# Recognition of an IclR-type helix-turn-helix protein by a nanobody

A lysine in one of the target's loops offered a binder two kinds of grip, a positively charged tip and a backbone open to hydrogen bonding. Beside it lay a largely acidic helical surface, and beyond that a second loop bearing a serine and a glycine. The target was an HTH iclR-type domain-containing protein from Rhodobacterales, possibly just one domain of it, and the binder was a nanobody (VHH). All structures and outcomes here were computed from models of the interface, and none was measured.

Target sequence: MNDIRARLDGVRREIEKLKAQESLLLDMLDETPAPKQVRAAKGSVKTTVLDLLDEVGRSGLNAATAVDLAKEKGIDLERGSVSSLLSRLKTDGIVTYDGSAYRLKKFTEMPGITPLRTSSDRSF

Starting nanobody: QVQLVESGGGLVQAEGSLRLSCLVSGDVSRTYSMGWYRQAPGKQREFVARIFSSGFPNYADSVRGRFTISKDNSKKTLYLQMGSLQPEDTAVYYCRLSSYYDYWGQGTQVTVSS

A model of the two together, with the target as the first chain:
């Protein structure tokens, strides 16, 4: 749809603006910090997301945190692709969803434990 | 110039509690997550906890249920509330801010005596 292309173009323009600002600031500081190497996901998006789900274990993830966690590792994932994949993995019975996070099935059941503690911080 | 300054470490008895703080100074363009890592003598640095920009947390299994990560965006401060501390938690704790670049603090020593 034209709306989606317009939003993508906007995001790309913002990325270029931020890269230019970074370059200028580095020149002004006469410094060269070590930037992360952004790299394509090895193998499929599915393989990468399953590895992330395994890493986060009982904490789980959602599409936004999966993208951010991948970026910590220098991997660039497209959020819409991750969101669609997580939904399919849930439909296929590979992950469960508790209203806030997806988890691999092996991390979702602990007899006698009710998770009422969240790190959501309304005091921020 | 981005700096991370940890505080709140110290000596504490087993089953005790400590709260670590990490003050972020400088401008950071986009933060993916902030977190805590620790390194005990003779061991590799290991992940403890992280909190994403959304506020969603992750914990290492070894600290789940005992530690709580949080942040205060208005104070530009990351916290780690550590409870039920055991001697195995003895380490230097490092604050990490993951954005376009990685930033690390200098570390704060936590020592848990039996």
């Amino acid at each position: 749809m034209n709306d989606i292309r317009a939003r993508l173009d906007g995001v790309r323009r913002e990325i270029e603006k931020l890269k230019a600002q970074e370059s200028l600031l580095l020149d002004m500081l006469d410094e060269t910090p070590a930037p992360k190497q952004v790299r394509a996901a090895k193998g499929s998006v599915k393989t990468t997301v399953l590895d992330l789900l395994d890493e986060v274990g009982r904490s789980g993830l959602n599409a936004a945190t999966a993208v951010d966690l991948a970026k910590e590792k220098g991997i660039d994932l497209e959020r819409g692709s991750v969101s669609s994949l997580l939904s399919r993995l849930k439909t296929d019975g590979i992950v469960t969803y508790d209203g806030s996070a997806y988890r691999l099935k092996k991390f979702t059941e602990m007899p006698g434990i009710t998770p009422l503690r969240t790190s959501s911080d309304r005091s921020f | 110039q981005v700096q991370l300054v940890e505080s709140g470490g110290g000596l504490v008895q087993a089953e005790g509690s400590l709260r670590l703080s990490c003050l972020v100074s400088g401008d950071v363009s986009r933060t993916y997550s902030m977190g805590w890592y620790r390194q005990a003598p003779g061991k590799q640095r290991e992940f403890v906890a992280r909190i994403f920009s959304s506020g969603f947390p992750n914990y290492a299994d070894s600290v789940r249920g005992r530690f709580t990560i949080s942040k205060d965006n208005s104070k530009k401060t990351l916290y780690l509330q550590m409870g039920s501390l055991q001697p195995e938690d003895t380490a230097v704790y490092y604050c990490r801010l993951s954005s376009y670049y990685d930033y690390w603090g200098q570390g704060t020593q936590v020592t848990v005596s039996s």

Residues are numbered sequentially along each chain, without an antibody numbering scheme. In each round a script changed the best nanobody so far, called the parent.

## The helical face and the Lys36 loop

Round 1 paired Tyr32→Arg in CDR1 with Ser54→Gly in CDR2, and predicted affinity came out far behind the parent's. Tyr32 had rested against target Asp68 and Lys71, while Ser54 only grazed target Thr65. The variant could not be placed reliably. Positive charge beside Lys71 or a looser CDR2 might have been responsible, but the changes were not separated.

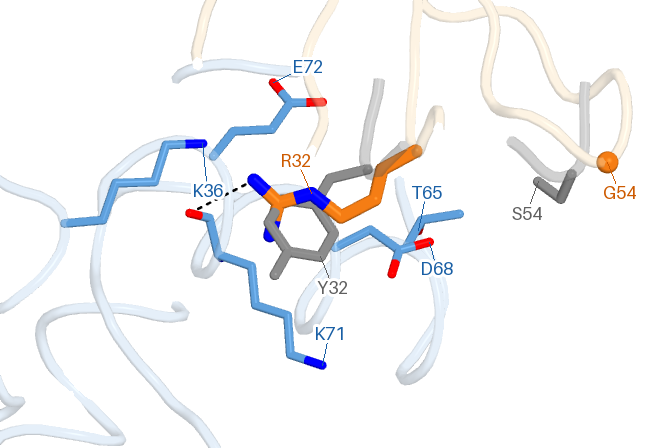
Tyr32→Arg and Ser54→Gly with target Thr65, Asp68, Lys71 and Glu72; in close-ups, old side chains are gray, new ones orange and target residues blue. These views use one predicted model apiece and draw its polar contacts as dashes; some don't hold up in repeat predictions, and the text doesn't count them.

In round 2, the computed result of Ser99→Lys in CDR3 was strongly negative for binding. The backbone of Ser99 had hydrogen-bonded to target Lys36, and the variant had no dependable pose. A long, positive side chain probably sat poorly near another lysine.

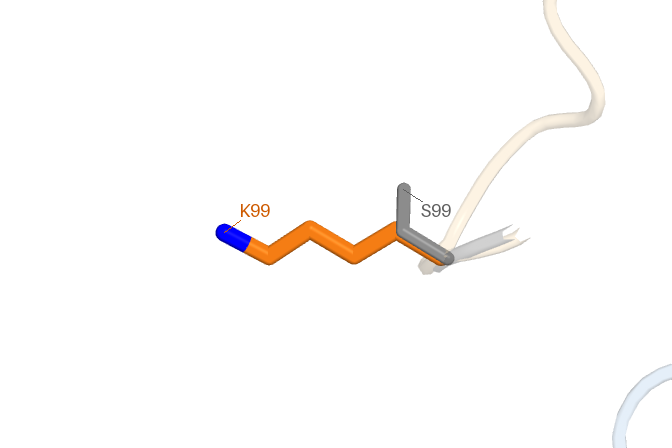
Ser99→Lys laid onto the parent's pose, with no target residue near enough to be drawn.

Next door, Ser98→Leu greatly hindered predicted binding in round 3. Ser98 had hydrogen-bonded to target Lys36 while lying against target Glu72. No convincing complex emerged, suggesting that leucine was too bulky for the space between these charged residues.

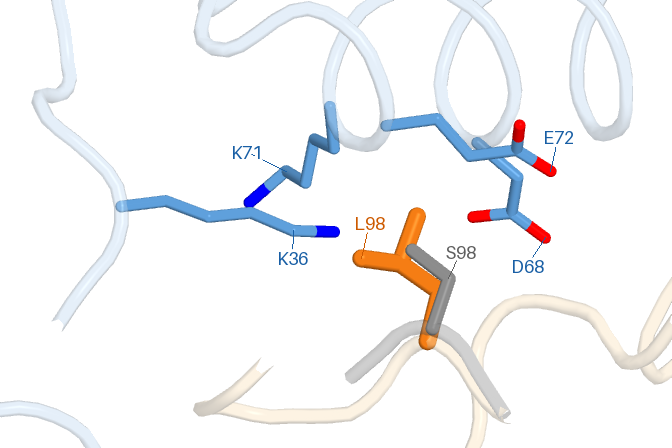
Ser98→Leu laid onto the parent's pose, with target Lys36, Asp68, Lys71 and Glu72.

The modelled effect of Tyr32→Phe with Ser98→Ala, in round 4, was about neutral, and the parent was kept. In a shifted pose, Phe32 lay against target Lys71 and Glu72 in place of Asp68 and Lys71, and binder Tyr101 stopped packing on target Glu22. Ala98 still touched Glu72 but could not bond to Lys36. That bond thus seemed dispensable here, which pointed to size as leucine's problem.

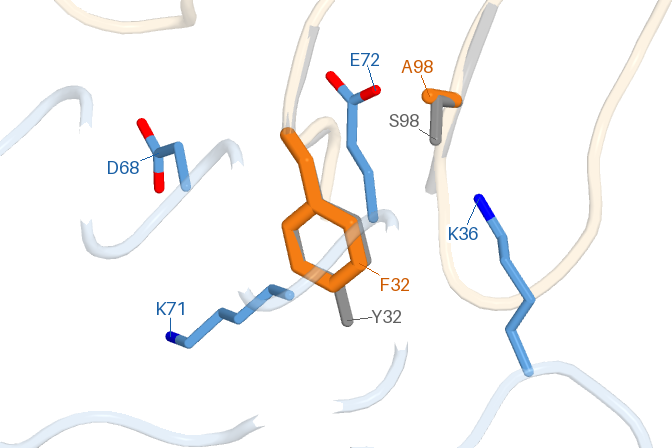
Tyr32→Phe and Ser98→Ala, the old binder laid onto the new pose, with target Lys36, Asp68, Lys71 and Glu72.

When round 5 made Arg30→Lys in CDR1 and Tyr101→Arg in CDR3, predicted binding stayed roughly put, as did the parent. Neither residue at binder position 30 made a lasting contact. Tyr101 had hydrogen-bonded to target Glu22 and covered Pro33, Ala34 and Pro35, whereas Arg101 formed a salt bridge with target Asp30. As the pose moved, binder Tyr32 and Phe56 gained packing, while Arg50 lost some and Ser98 lost its bond to target Lys36. Gains and losses apparently balanced.

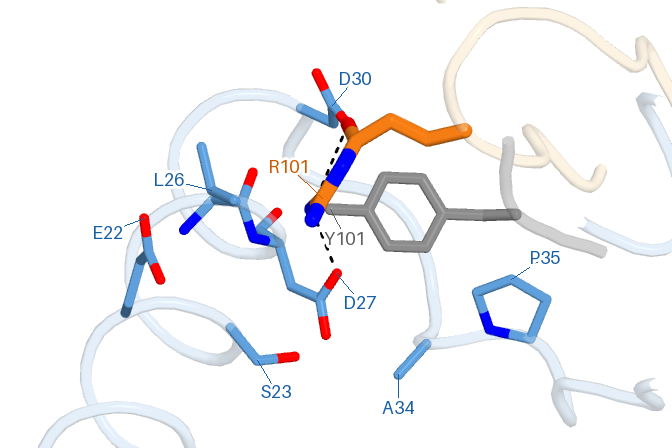
Tyr101→Arg with target Glu22, Asp30, Ala34 and Pro35.

## CDR2 and the loop around target Ser59

In round 6, the predicted affinity of Ser54→Leu fell far behind the parent's. Ser54 had only brushed target Thr65, yet the variant found no trustworthy pose. So slight a contact did not explain the loss; the serine may have helped to shape CDR2.

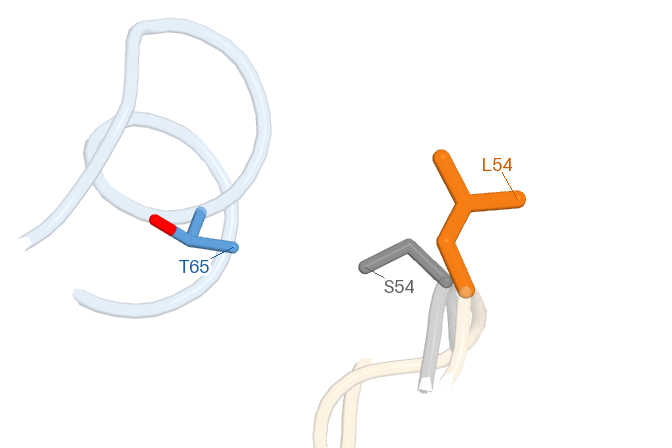
Ser54→Leu laid onto the parent's pose, with target Thr65.

Round 7 brought Pro57→Ile, with a sharply negative computed outcome. Pro57 had scarcely met target Ser59, but the variant's placement was uncertain. Because proline restricts the backbone, it plausibly steadied its neighbours Phe56 and Asn58, which both pressed against the target.

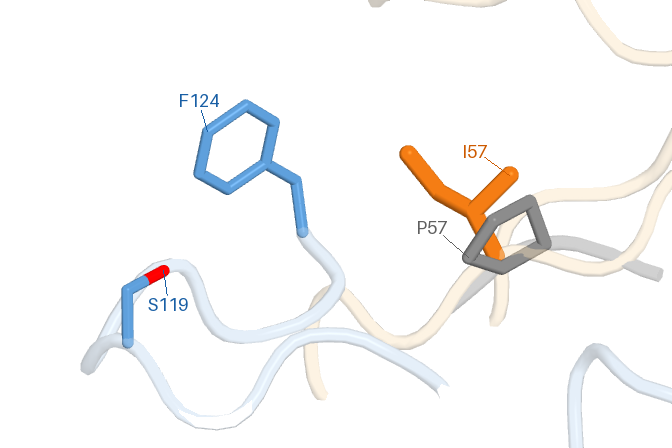
Pro57→Ile with target Ser119 and Phe124.

Phe56→Gly with Asn58→Thr severely hindered modelled binding in round 8. Phe56 had spread over target Ser59, Gly60, Thr65 and Ala101, and Asn58 had lain against target Val56 and Ser59. The variant had no reliable pose. Glycine removed a broad packing surface and threonine shortened a polar side chain, and either could have mattered.

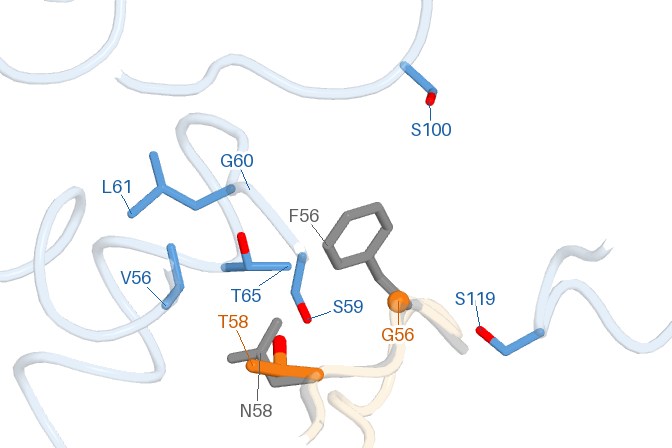
Phe56→Gly and Asn58→Thr laid onto the parent's pose, with target Val56, Ser59, Gly60 and Thr65.

The predicted effect of Tyr59→Phe in round 9 was positive, and the variant became the parent. This CDR2 residue bonded to target Ser59 through its backbone both before and after losing its hydroxyl. Elsewhere, binder Tyr101 ceased to pack on target Glu22. The contacts did not account for the gain, though the position may have preferred a less polar side chain.

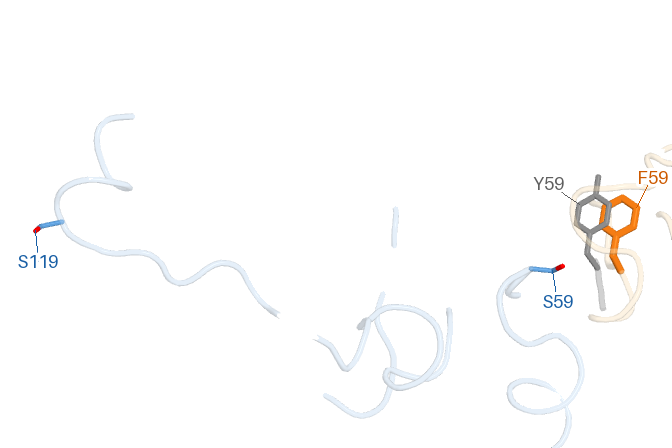
Tyr59→Phe with target Ser59 and Ser119.

With Phe56→Glu in round 10, expected binding went down steeply. The ring's contacts around target Gly60, Thr65 and Ala101 gave way to no credible pose. That uncharged patch offered a carboxylate no salt bridge, so covering the charge was probably costly.

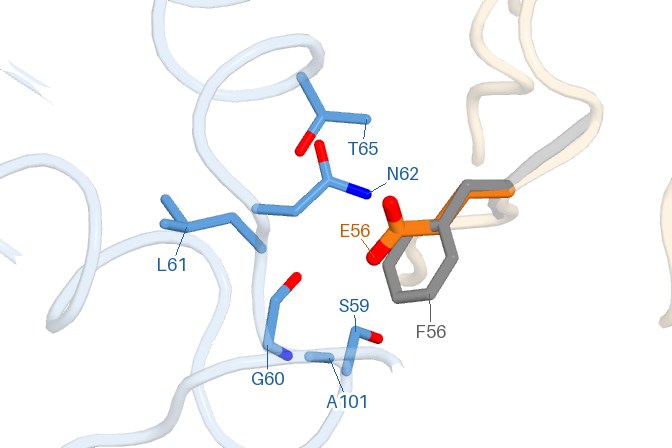
Phe56→Glu laid onto the parent's pose, with target Ser59, Gly60, Thr65 and Ala101.

## The charges around CDR3 and the CDR2 backbone

Round 11 combined Arg96→Lys and Ser99→Thr in CDR3; predicted affinity came out ahead, and both changes were carried forward. Arg96 had formed a salt bridge with target Glu72 but also sat close to the like charge of target Lys36. In the shifted pose Lys96 held no persistent contact, while Thr99 kept the backbone bond to Lys36. Relief of repulsion may have outweighed the lost bridge, or threonine may have firmed the loop; neither change was tried alone.

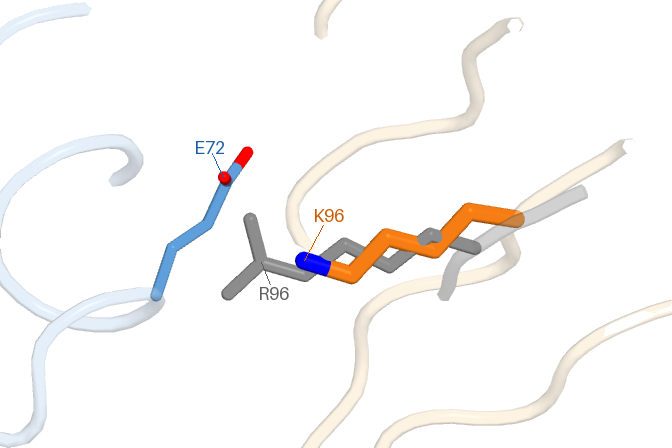
Arg96→Lys with target Glu72.

For Pro57→Ile with Phe59→Tyr, in round 12, the computed outcome was heavily negative. Ile57 lost proline's faint touch on target Ser59, and Tyr59 only skimmed that serine where Phe59 had bonded to it. Binder Asn58 also lost a hydrogen bond to the backbone of target Val56. The result agreed with rounds 7 and 9, which had favored proline and phenylalanine separately.

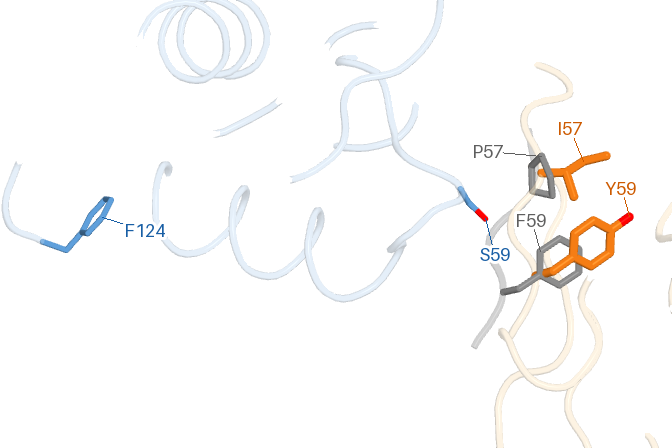
Pro57→Ile and Phe59→Tyr with target Ser59 and Phe124.

In round 13, Asp102→Trp in CDR3 greatly hindered predicted binding. Asp102 had touched target Ala34 and formed a salt bridge with Lys36, whereas tryptophan only packed against Ala34 and Pro35. The pose moved, breaking the bonds from binder Thr99 to Lys36 and from binder Asn58 to target Val56. Added nonpolar surface seemed a poor substitute for the charge pair.

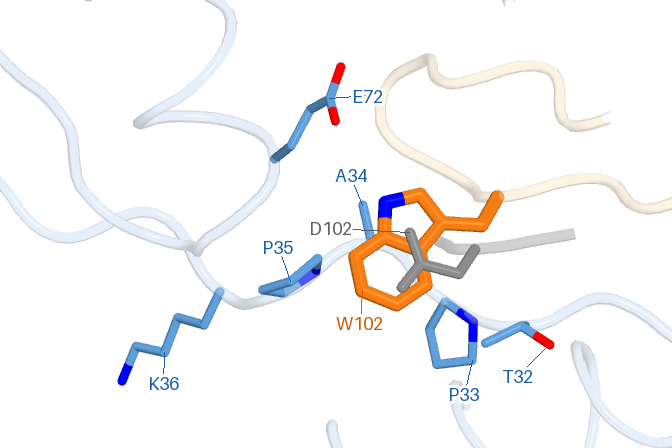
Asp102→Trp with target Ala34, Pro35 and Lys36.

## The flanks of the site

The modelled effect of Phe56→His in round 14 was negative. Phenylalanine had covered target Gly60, Thr65 and Ala101. Histidine kept only the Thr65 packing but hydrogen-bonded to the backbone of target Ser59 and Gly60, and binder Asp61 gained a salt bridge with target Arg58. The loss was milder than with glutamate, suggesting that a ring helped and that a nonpolar one was worth more than these new bonds.

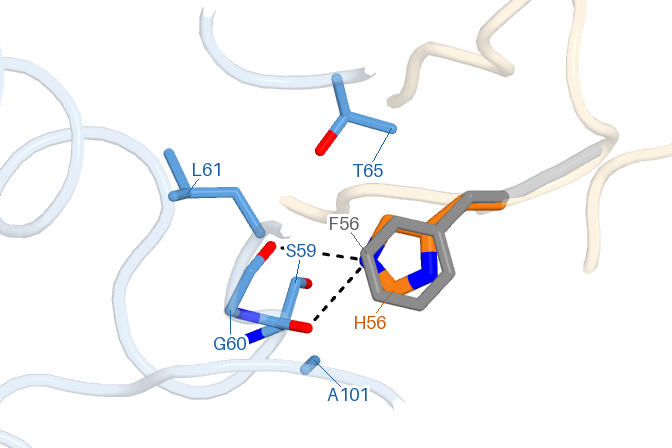
Phe56→His with target Ser59, Gly60, Thr65 and Ala101.

When round 15 made Tyr103→Arg at the end of CDR3, predicted binding went down. Tyr103 had no regular partner, and arginine merely brushed target Asp27. The pose shifted, parting binder Arg30 from the like charge of target Lys71 but costing binder Tyr101 its hydrogen bond to target Glu22. The tyrosine may have mattered indirectly, by supporting CDR3.

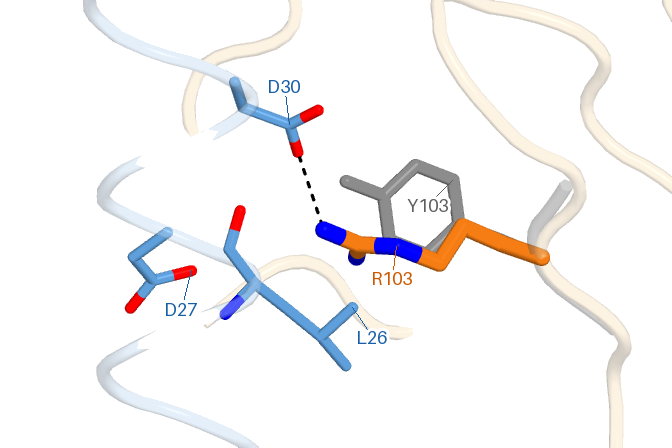
Tyr103→Arg, the old binder laid onto the new pose, with target Leu26, Asp27 and Asp30.

In round 16, the predicted affinity of Phe59→Ile came out ahead, making it the new parent. The backbone bond to target Ser59 persisted, binder Arg64 gained a hydrogen bond to the same serine, and binder Arg30 no longer sat close to target Lys71. A smaller nonpolar side chain perhaps let the neighbouring framework settle against the target's loop.

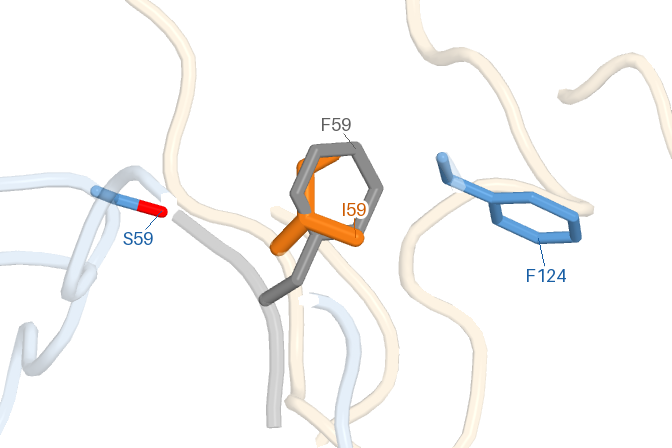
Phe59→Ile with target Ser59 and Phe124.

## Polar contacts at target Asp68 and Lys36

Round 17 joined Tyr32→Phe with Ser53→Leu, and the computed outcome was negative. Phe32 packed on target Asp68 and Lys71 just as tyrosine had, but Leu53 in CDR2 lost serine's hydrogen bond to Asp68 and found no replacement. Binder Arg50 gained packing on target Leu69, while Tyr101 lost its bond to target Glu22. The missing serine hydroxyl was a plausible cause, though it was not isolated.

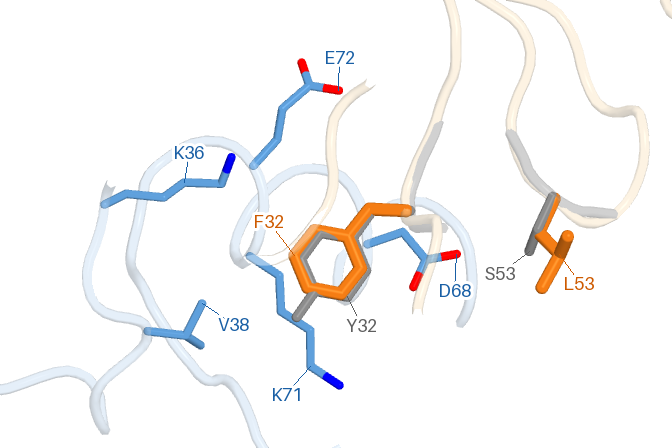
Tyr32→Phe and Ser53→Leu, the old binder laid onto the new pose, with target Asp68, Lys71 and Glu72.

Thr99→Tyr with Asp102→Tyr strongly hindered predicted binding in round 18. In an altered pose, Tyr99 only grazed target Ala34, while Tyr102 packed on it and bonded to the backbones of target Thr32 and Glu72. Target Lys36 lost its salt bridge with binder position 102 and its hydrogen bonds with positions 98, 99 and 100. Binder Arg30 also lost a bridge to target Asp68. The new contacts apparently could not repay the dismantled network around the lysine.

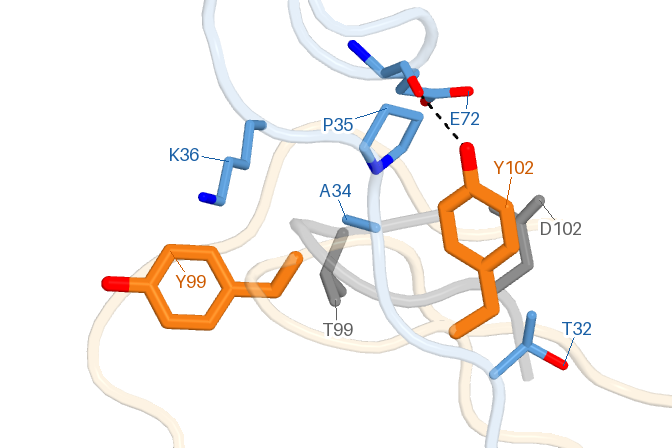
Thr99→Tyr and Asp102→Tyr with target Thr32, Ala34, Lys36 and Glu72.

## What the target wanted

The best design was that of round 16, which differed from the start by Tyr59→Ile, Arg96→Lys and Ser99→Thr. Its interface was modelled with confidence, and its predicted binding was far better than the starting nanobody's.

Final nanobody: QVQLVESGGGLVQAEGSLRLSCLVSGDVSRTYSMGWYRQAPGKQREFVARIFSSGFPNIADSVRGRFTISKDNSKKTLYLQMGSLQPEDTAVYYCKLSTYYDYWGQGTQVTVSS

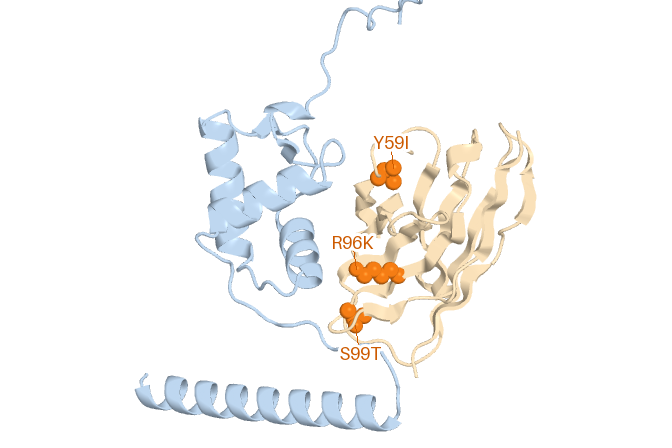
The whole final complex, with the target pale blue, the binder pale orange and the side chains that differ from the start as orange spheres.

Around target Lys36, the predictions favored aspartate at binder position 102 and small residues at 98 and 99, with Tyr100 adding a backbone bond. Lysine at 96 was favored together with threonine at 99. Binder Tyr101 and Tyr103 lay along the adjoining proline-rich stretch, although arginine at 101 was tolerated in one pairing.

On the helical face, the best model met target Glu55, Asp68 and Glu72 with binder Arg30, Arg50, Ser33 and Ser53, while the rings of Tyr32 and Phe52 supplied packing. Of these, Ser33, Arg50 and Phe52 were never varied. At the target's Ser59 loop, the predictions favored phenylalanine at binder position 56 and isoleucine over either aromatic residue at 59, with Ser54, Pro57 and Asn58 retained.

They disfavored large side chains at binder positions 54, 98 and 99, polar or charged replacements for Phe56, arginine at 103, and the loss of Pro57. They also disfavored trading the salt bridge to target Lys36 for aromatic bulk.